# Mutating a nanobody against a helix-turn-helix protein

The target was a DNA-binding helix-turn-helix protein from the Terrabacteria group. The site covered a helical face, the loop joining two of its helices, and the acidic C-terminal tail. Every structure and binding effect described here was computed, not measured.

Target sequence: MDVRNKIKQIRLQSLLSQQDFAKQINVSFCTVNRWENGKAIPNYKALSNIKDFCKKRGIAFDVDIIHVEESK

Starting nanobody: QVQLVESGGGLVQPGGSLRLSCAASGFTFSDYMMNWVRQPPGKGLEWVSGIKDDGSTKVYADSVEGRFTIIRDNDKKMVYLQMTSLKTEDTAVYYCAKDSDPDGGGGIDLEDHEGQGTQVTVSS

Here is the predicted structure of the unmutated complex.
């Protein structure tokens, strides 16, 4: 599943506008709009925030999630 | 004008290795987190990996963690994706992309500045 379509489904399942969803995950309205119009995809920080949003609401989040590798 | 030119794709057997390269120009490369995204045949775009502007942090999708390594060279303005233990599921066109903002403001810009990508085909 395209990650942008999955995120749109999460937003619609939550009954939120693009603006209200953007506020919940700490991105701009324009960012969410660009995702849903195919102009961009979420970066790893946005995906992490969406995962946290889903966890708080009991929504299943099945998008592949990030392994962070720190180097010294 | 931002330009990103991907190369290094090819046909490999499962378990094989490839190294993808991305040559960047037209922006201050060292200010941006860089990413690899891919598009499998008939499917949507998937984020694969990202690397912080100074290389201190590398992030990977669960599906590629432990098999792919992202590397950047700020002097040469290059990003690489070292792929090992390739699977048929890794078949896709791979694209290099910068974050839309220097601080990674939420989006990886795909629209107006990327190259054609590089095809990776993993088939027995």
């Amino acid at each position: 599943m395209d990650v942008r379509n999955k995120i749109k489904q999460i937003r619609l399942q939550s009954l939120l506008s693009q603006q209200d969803f953007a506020k919940q995950i700490n991105v701009s309205f324009c960012t969410v709009n660009r995702w849903e119009n195919g102009k961009a995809i979420p970066n790893y920080k946005a995906l992490s925030n969406i995962k946290d949003f889903c966890k708080k609401r009991g929504i299943a989040f099945d998008v592949d999630i990030i392994h962070v590798e720190e180097s010294k | 004008q931002v330009q990103l030119v991907e190369s290094g794709g090819g046909l490999v057997q499962p378990g094989g290795s490839l190294r993808l390269s991305c040559a960047a120009s037209g922006f201050t490369f060292s200010d941006y987190m860089m990413n690899w995204v891919r598009q499998p045949p008939g499917k949507g775009l998937e984020w694969v990996s990202g690397i912080k502007d100074d290389g201190s942090t590398k992030v990977y999708a669960d599906s590629v963690e432990g098999r792919f390594t992202i590397i950047r060279d700020n002097d040469k303005k290059m990003v690489y994706l070292q792929m090992t233990s390739l699977k048929t599921e890794d078949t896709a066109v791979y694209y290099c992309a910068k974050d839309s903002d220097p601080d990674g403001g939420g989006g990886i810009d795909l629209e107006d500045h990327e190259g054609q990508g590089t095809q990776v085909t993993v088939s027995s």

Numbering is sequential along each chain and follows no antibody scheme. In the starting model, the nanobody's CDR3 ran along target Lys39 to Asn43, pairing backbone with backbone and offering acidic side chains to target Arg34. Binder Met33, Trp47 and Val59 gathered around target Tyr44, while CDR2 and the framework after it followed the tail.

1. M33W in CDR1 and L110Y in CDR3 left computed binding about level with the start. Binder Trp33 rested on target Tyr44 as methionine had. Binder Tyr110 lost leucine's backbone hydrogen bond to target Lys39 and its packing on Ala40 and Ile41, while binder Ile108 gained contact with target Pro42. The larger rings brought no net benefit, and the start remained the running best.

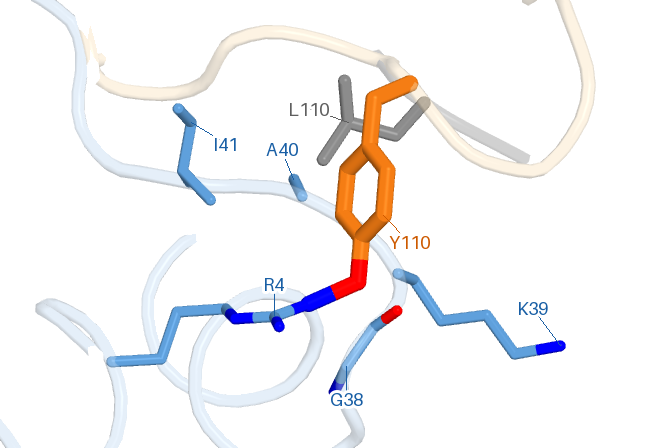
L110Y is shown with the old side chain gray, the new one orange, and target Arg4 and Gly38 to Ile41 blue. Each close-up shows one of several predicted models, with close polar atoms joined by dashes; some don't hold up in repeat predictions, and the text doesn't count them.

2. With T57K in CDR2 and L110F, the candidate outperformed the start in silico and became the running best. Binder Lys57 gave up threonine's hydrogen bond to target Glu70, and Phe110 only grazed target Gly38 to Ala40. The gains lay elsewhere, including hydrogen bonds from binder Ser100 to target Arg34 and from the binder's Leu45 backbone to target Asp2. Lysine may have suited the acidic tail, but neither mutation could be credited alone.

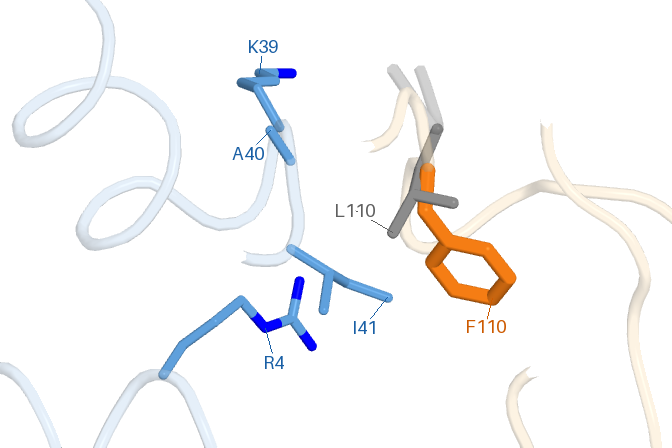
L110F is shown beside target Arg4, Lys39, Ala40 and Ile41.

3. Computed binding went down with S100G and D112A, both in CDR3. Glycine removed the binder's Ser100 hydrogen bond to target Arg34, while position 112 had no lasting contact in either form. The lost bond or a more flexible loop could have been responsible.

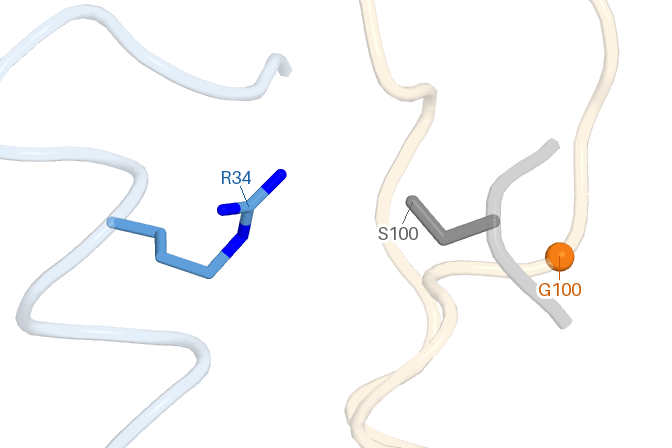
S100G is shown with target Arg34.

4. The CDR2 pair K57N and K58L ranked worse than the running best. Binder Asn57 stayed as peripheral as lysine had been, and Leu58 actually gained a backbone hydrogen bond with target Val68. The contacts did not explain the decline, though removing positive charge near an acidic tail might have.

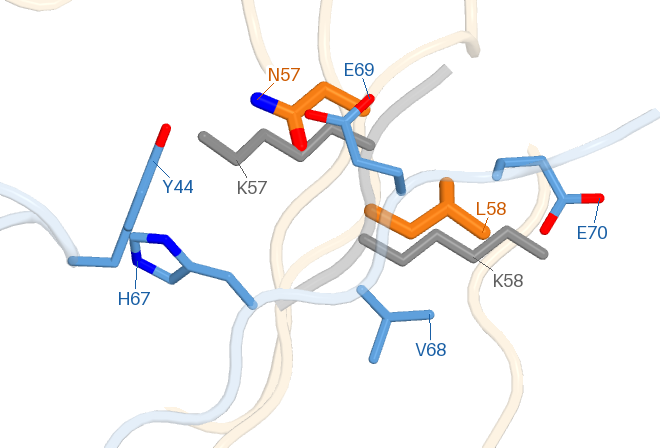
K57N and K58L are shown with target Tyr44 and His67 to Glu70.

5. G106L and I108M, in the middle of CDR3, underperformed in silico. Binder Gly106 had hydrogen-bonded to target Trp35 and Asn43, and Ile108 had paired with the target's Ile41 backbone while packing along Ile41 to Asn43. The candidate could not be placed reliably, so disruption of that pairing was only an inference.

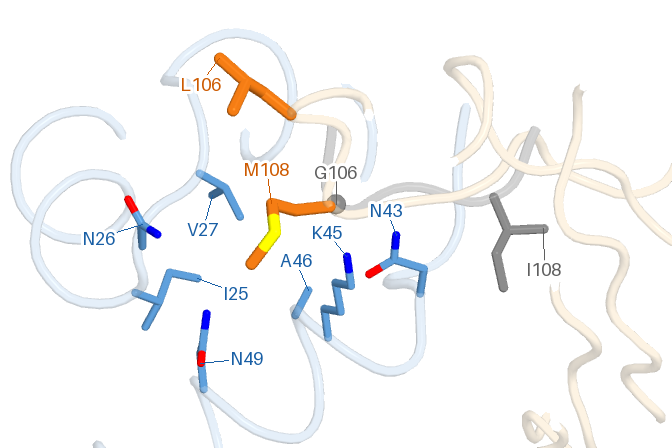
G106L and I108M are overlaid on the earlier design's pose, near target Val27, Asn43, Lys45 and Ala46.

6. The conservative pair K57R and V59L was expected to give a weaker binder. Binder Arg57 only skimmed the tail, and Leu59 leaned on target Tyr44 as valine had. Charge and packing were both retained, leaving no clear cause.

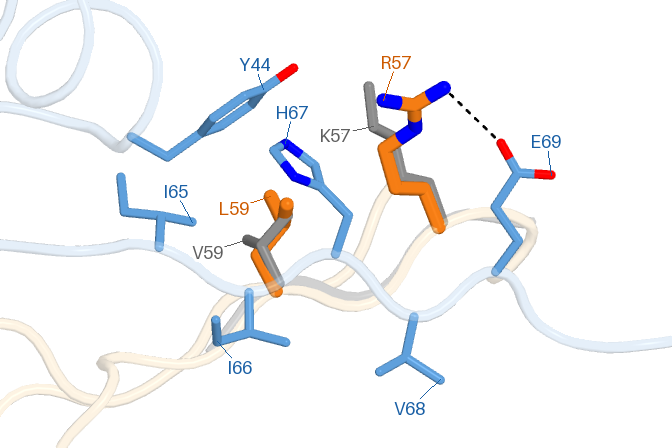
K57R and V59L are shown with target Tyr44 and Ile65 to Glu69.

7. P102A and D112S lowered computed binding. Neither CDR3 position held a steady contact before or after, but target Arg34 traded its hydrogen bond with binder Ser100 for a salt bridge with binder Glu111. Proline restrains a backbone, so an indirect effect on loop shape was plausible.

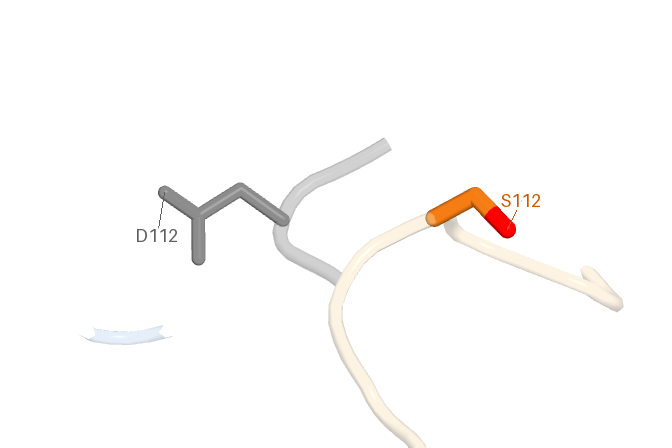
D112S is shown with the old binder overlaid on the new pose and no target residue near enough to draw.

8. The candidate carrying K58E and G105N ranked worse. Binder Glu58 brought a negative charge to the edge of target Glu70, probably an unfavorable pairing. In CDR3, Asn105 kept glycine's backbone hydrogen bond to target Thr31, but neighboring Gly106 lost its bond to target Trp35.

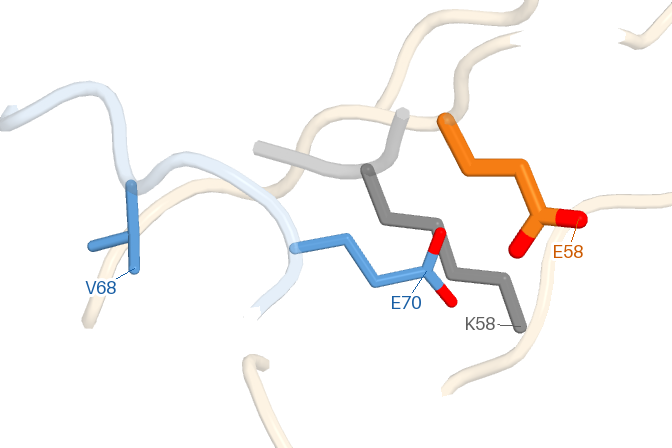
K58E is shown beside target Val68 and Glu70.

9. K57V with F110L, which restored the original leucine, underperformed the running best in silico. Binder Lys57 and Phe110 had made only glancing contacts, and the new complex was too uncertain to interpret. The result suggested that at least one of them mattered more than its contacts implied.

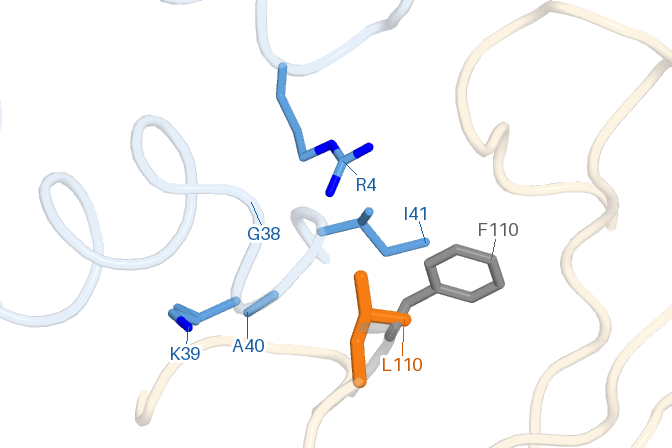
F110L is shown with target Arg4 and Gly38 to Ile41.

10. G107R and E111Y made little difference to the ranking and were not kept. Where glycine had hardly reached the target, binder Arg107 hydrogen-bonded to target Thr31 and packed against Arg34 and Ala40, at the price of bringing like charges together. Binder Tyr111 lost glutamate's contact with target Lys39, and binder Ser100 and Asp109 both released target Arg34. Gains and losses may have cancelled.

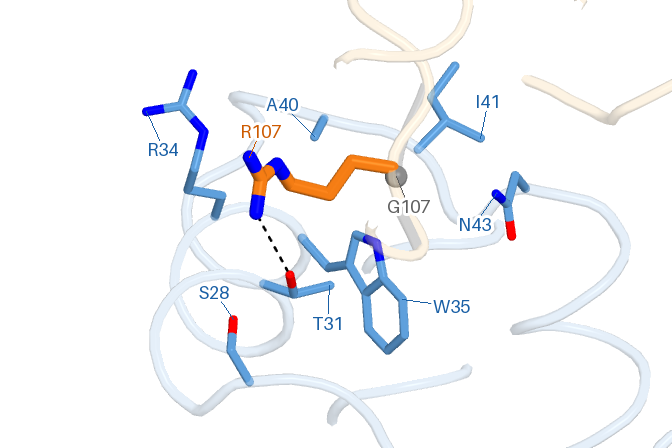
G107R is shown among target Thr31, Arg34, Trp35 and Ala40.

11. Combining M33W with G106L sent computed binding down. Binder Trp33 again preserved the contact with target Tyr44. Leu106, however, lost glycine's backbone hydrogen bonds to target Trp35 and Asn43 and merely brushed the surface, while binder Gly105 let go of target Thr31. Giving up backbone bonds without gaining packing seemed the likelier cost.

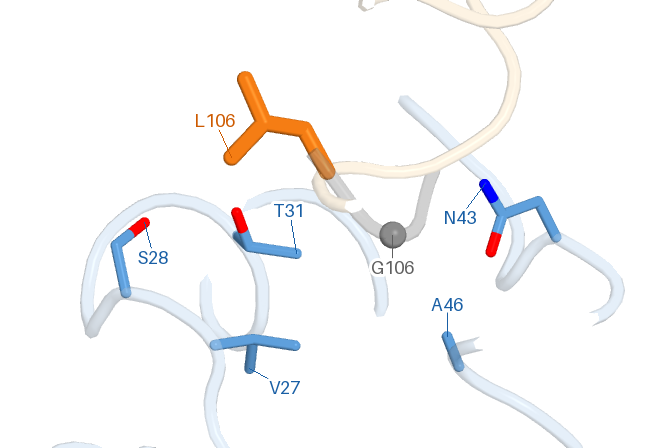
G106L is shown near target Val27, Thr31, Asn43 and Ala46.

12. A weaker binder was predicted for G105Q and F110H. Binder Gln105 retained the backbone bond to target Thr31, and His110 made one with target Lys39, which phenylalanine had only grazed. Farther away, binder Leu45 lost its bond to target Asp2. The local contacts offered no explanation.

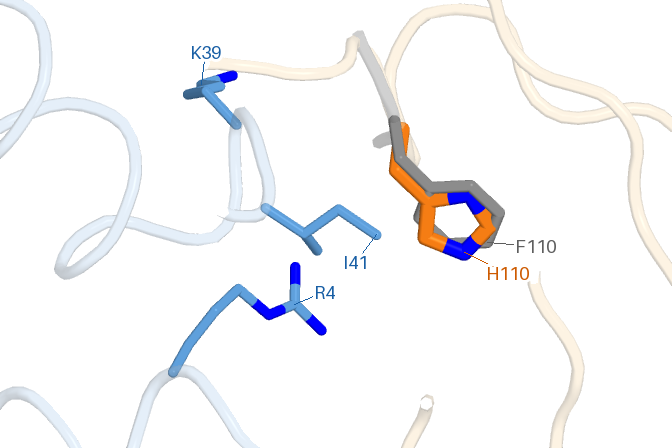
F110H is shown with target Arg4, Lys39 and Ile41.

13. K58L and D109Q together ranked worse. Binder Leu58 engaged the tail more closely than lysine, bonding to the target's Glu69 backbone and packing against Ser71. Neutral Gln109, though, could not replace aspartate's salt bridge with target Arg34, and binder Ser100 and Gly105 also lost hydrogen bonds. Either missing charge could have contributed.

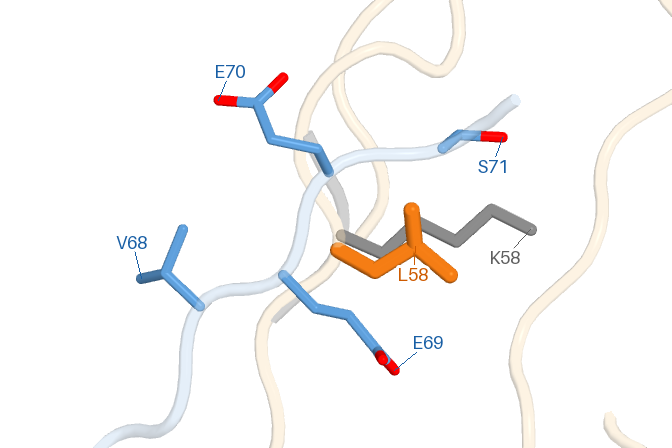
K58L is shown along target Val68 to Ser71.

14. Computed binding fell with I108V and D112Y. Binder Tyr112, like aspartate, found no steady partner, but the CDR3 pairing slipped. Val108 bonded to target Asn43 instead of Ile41, and binder Phe110 took over the Ile41 backbone. Hydrogen bonds to target Thr31, Arg34 and Trp35 disappeared, suggesting that the shifted register fitted less well.

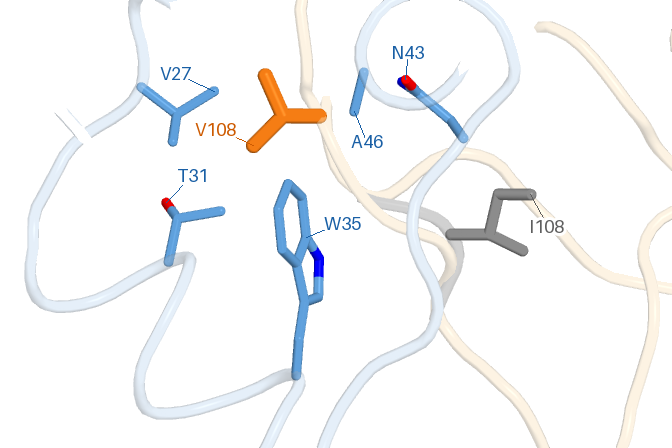
I108V is shown with the old binder overlaid on the new pose, near target Val27, Thr31, Trp35 and Asn43.

15. D103E and G107T performed about the same in silico, leaving the running best unchanged. Binder Thr107 settled against target Thr31, Trp35 and Ala40, again indicating room for a side chain there. Glu103 lost aspartate's faint contact with target Lys45, and the bond from binder Ser100 to target Arg34 went too, perhaps offsetting the added packing.

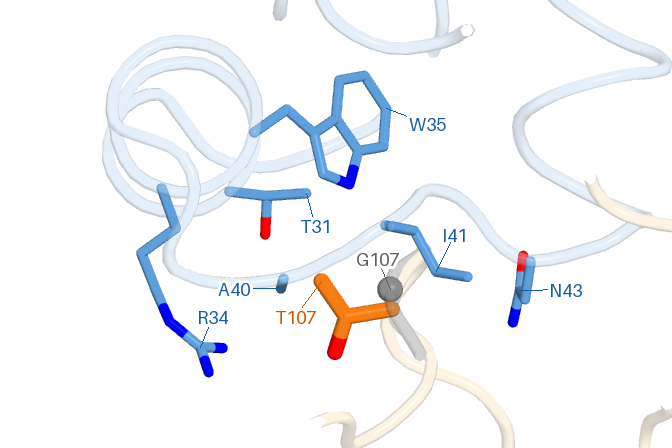
G107T is shown among target Thr31, Arg34, Trp35 and Ala40.

16. With V59I and F110V, the candidate ranked far worse. Binder Val59 had sat against target Tyr44, and Phe110 had lain lightly over target Gly38 to Ala40. No trustworthy pose emerged, so crowding at position 59 could not be distinguished from loss of the ring at 110.

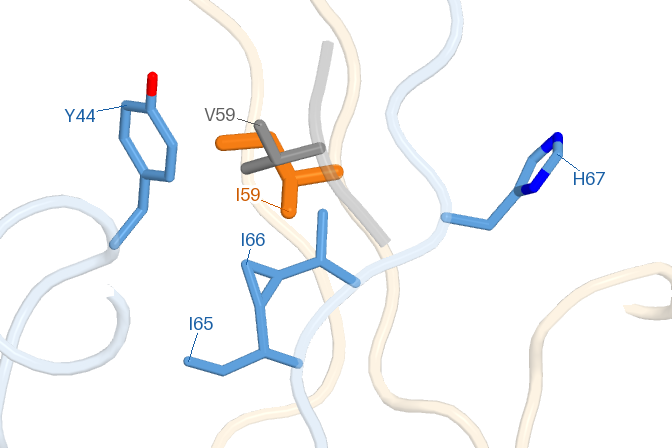
V59I is shown with target Tyr44 and Ile65 to His67.

17. D103N and F110Y were expected to weaken binding. Binder Tyr110 made more contact than phenylalanine, hydrogen-bonding to the target's Gly38 backbone and covering Lys39 to Ile41. Meanwhile, Asn103 removed a negative charge near target Lys45, and binder Ser100 lost its hold on target Arg34. Closer contact at 110 was evidently not enough to improve the pair.

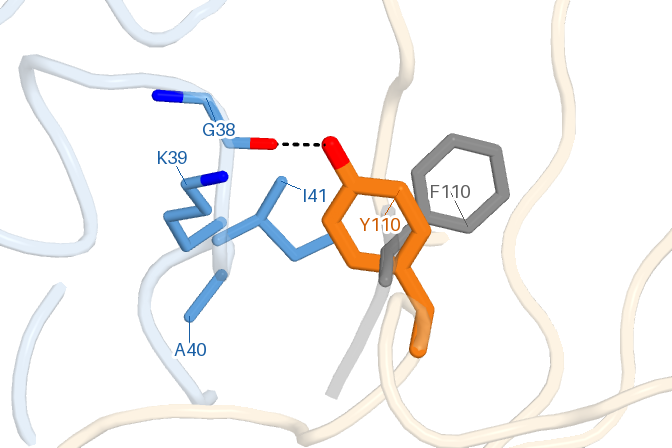
F110Y is shown beside target Gly38 to Ile41.

18. S56F and G107S raised computed binding, and both were carried forward. Binder Ser107 hydrogen-bonded to target Trp35 as Gly106 lost its own bond to that residue, a plausible role for a small hydroxyl side chain. Phe56, like serine, only brushed the tail. Binder Asp112 gained a salt bridge with target Arg4. The pair improved even though binder Ser100 released target Arg34 and binder Lys52 approached the like-charged target Lys45.

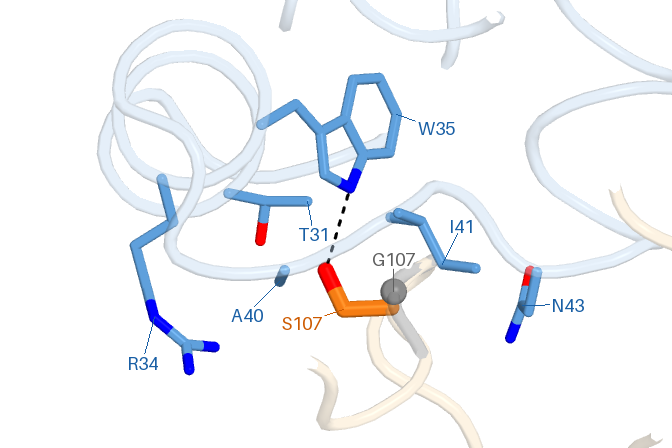
G107S is shown among target Thr31, Arg34, Trp35 and Asn43.

19. F56L and G106W outperformed the new running best in silico and were kept. Binder Trp106 preserved the backbone bond with target Asn43 and added packing against Val27, Lys45 and Ala46, which leucine had not achieved in the earlier background. Leu56 turned a loose contact into a backbone bond with target Ser71. Binder Gly105 gained bonds to target Asn43 and Lys45, and binder Lys52 no longer sat close to that lysine, although binder Phe110 lost a backbone bond to target Ala40. The broad indole probably helped, but its share was not isolated.

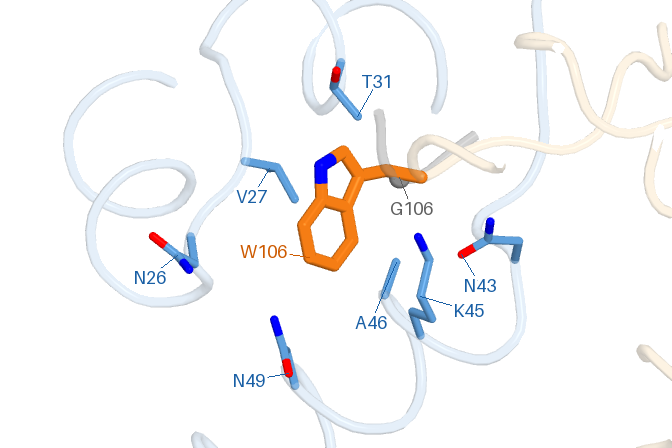
G106W is shown with target Val27, Asn43, Lys45 and Ala46.

Candidate 19 was the best overall, carrying S56L, T57K, G106W, G107S and L110F. It ranked far better than the start, and its interface was predicted with confidence.

Final nanobody: QVQLVESGGGLVQPGGSLRLSCAASGFTFSDYMMNWVRQPPGKGLEWVSGIKDDGLKKVYADSVEGRFTIIRDNDKKMVYLQMTSLKTEDTAVYYCAKDSDPDGGWSIDFEDHEGQGTQVTVSS

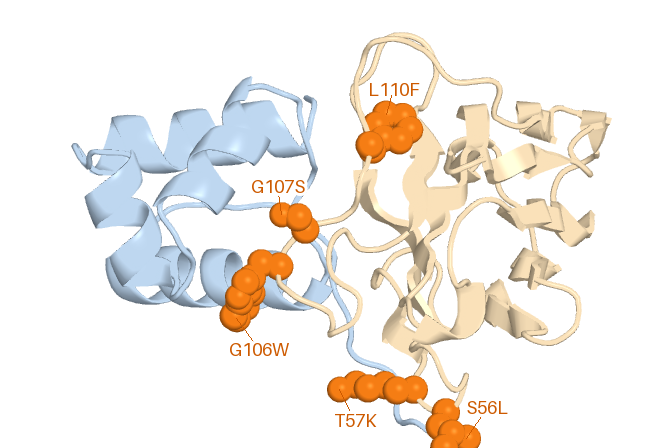
The final complex is shown with the target pale blue, the binder pale orange, and side chains that differ from the start as orange spheres.

Against this target, the predictions favored a CDR3 held in register, with binder positions 106 and 108 bonded to the backbone of target Asn43 and Ile41. The preferred side chains were a broad aromatic at 106, a small hydrogen-bonding residue at 107, isoleucine at 108, and aspartates at 109 and 112 facing target Arg34 and Arg4. Phenylalanine was favored at binder position 110, for reasons the contacts left unclear.

The predictions also favored hydrophobic packing from binder Met33, Trp47 and Val59 around target Tyr44, and from binder Val37 and Leu45 on target Ile41. Along the acidic tail, they preferred backbone pairing through binder positions 56, 58, 60 and 62, with lysines at 57 and 58. Changes to avoid were replacing those lysines, altering Val59 or Ile108, neutralizing Asp109 or Asp112, and placing leucine at 106. Because every candidate carried a pair of mutations, each single-position preference remained an inference.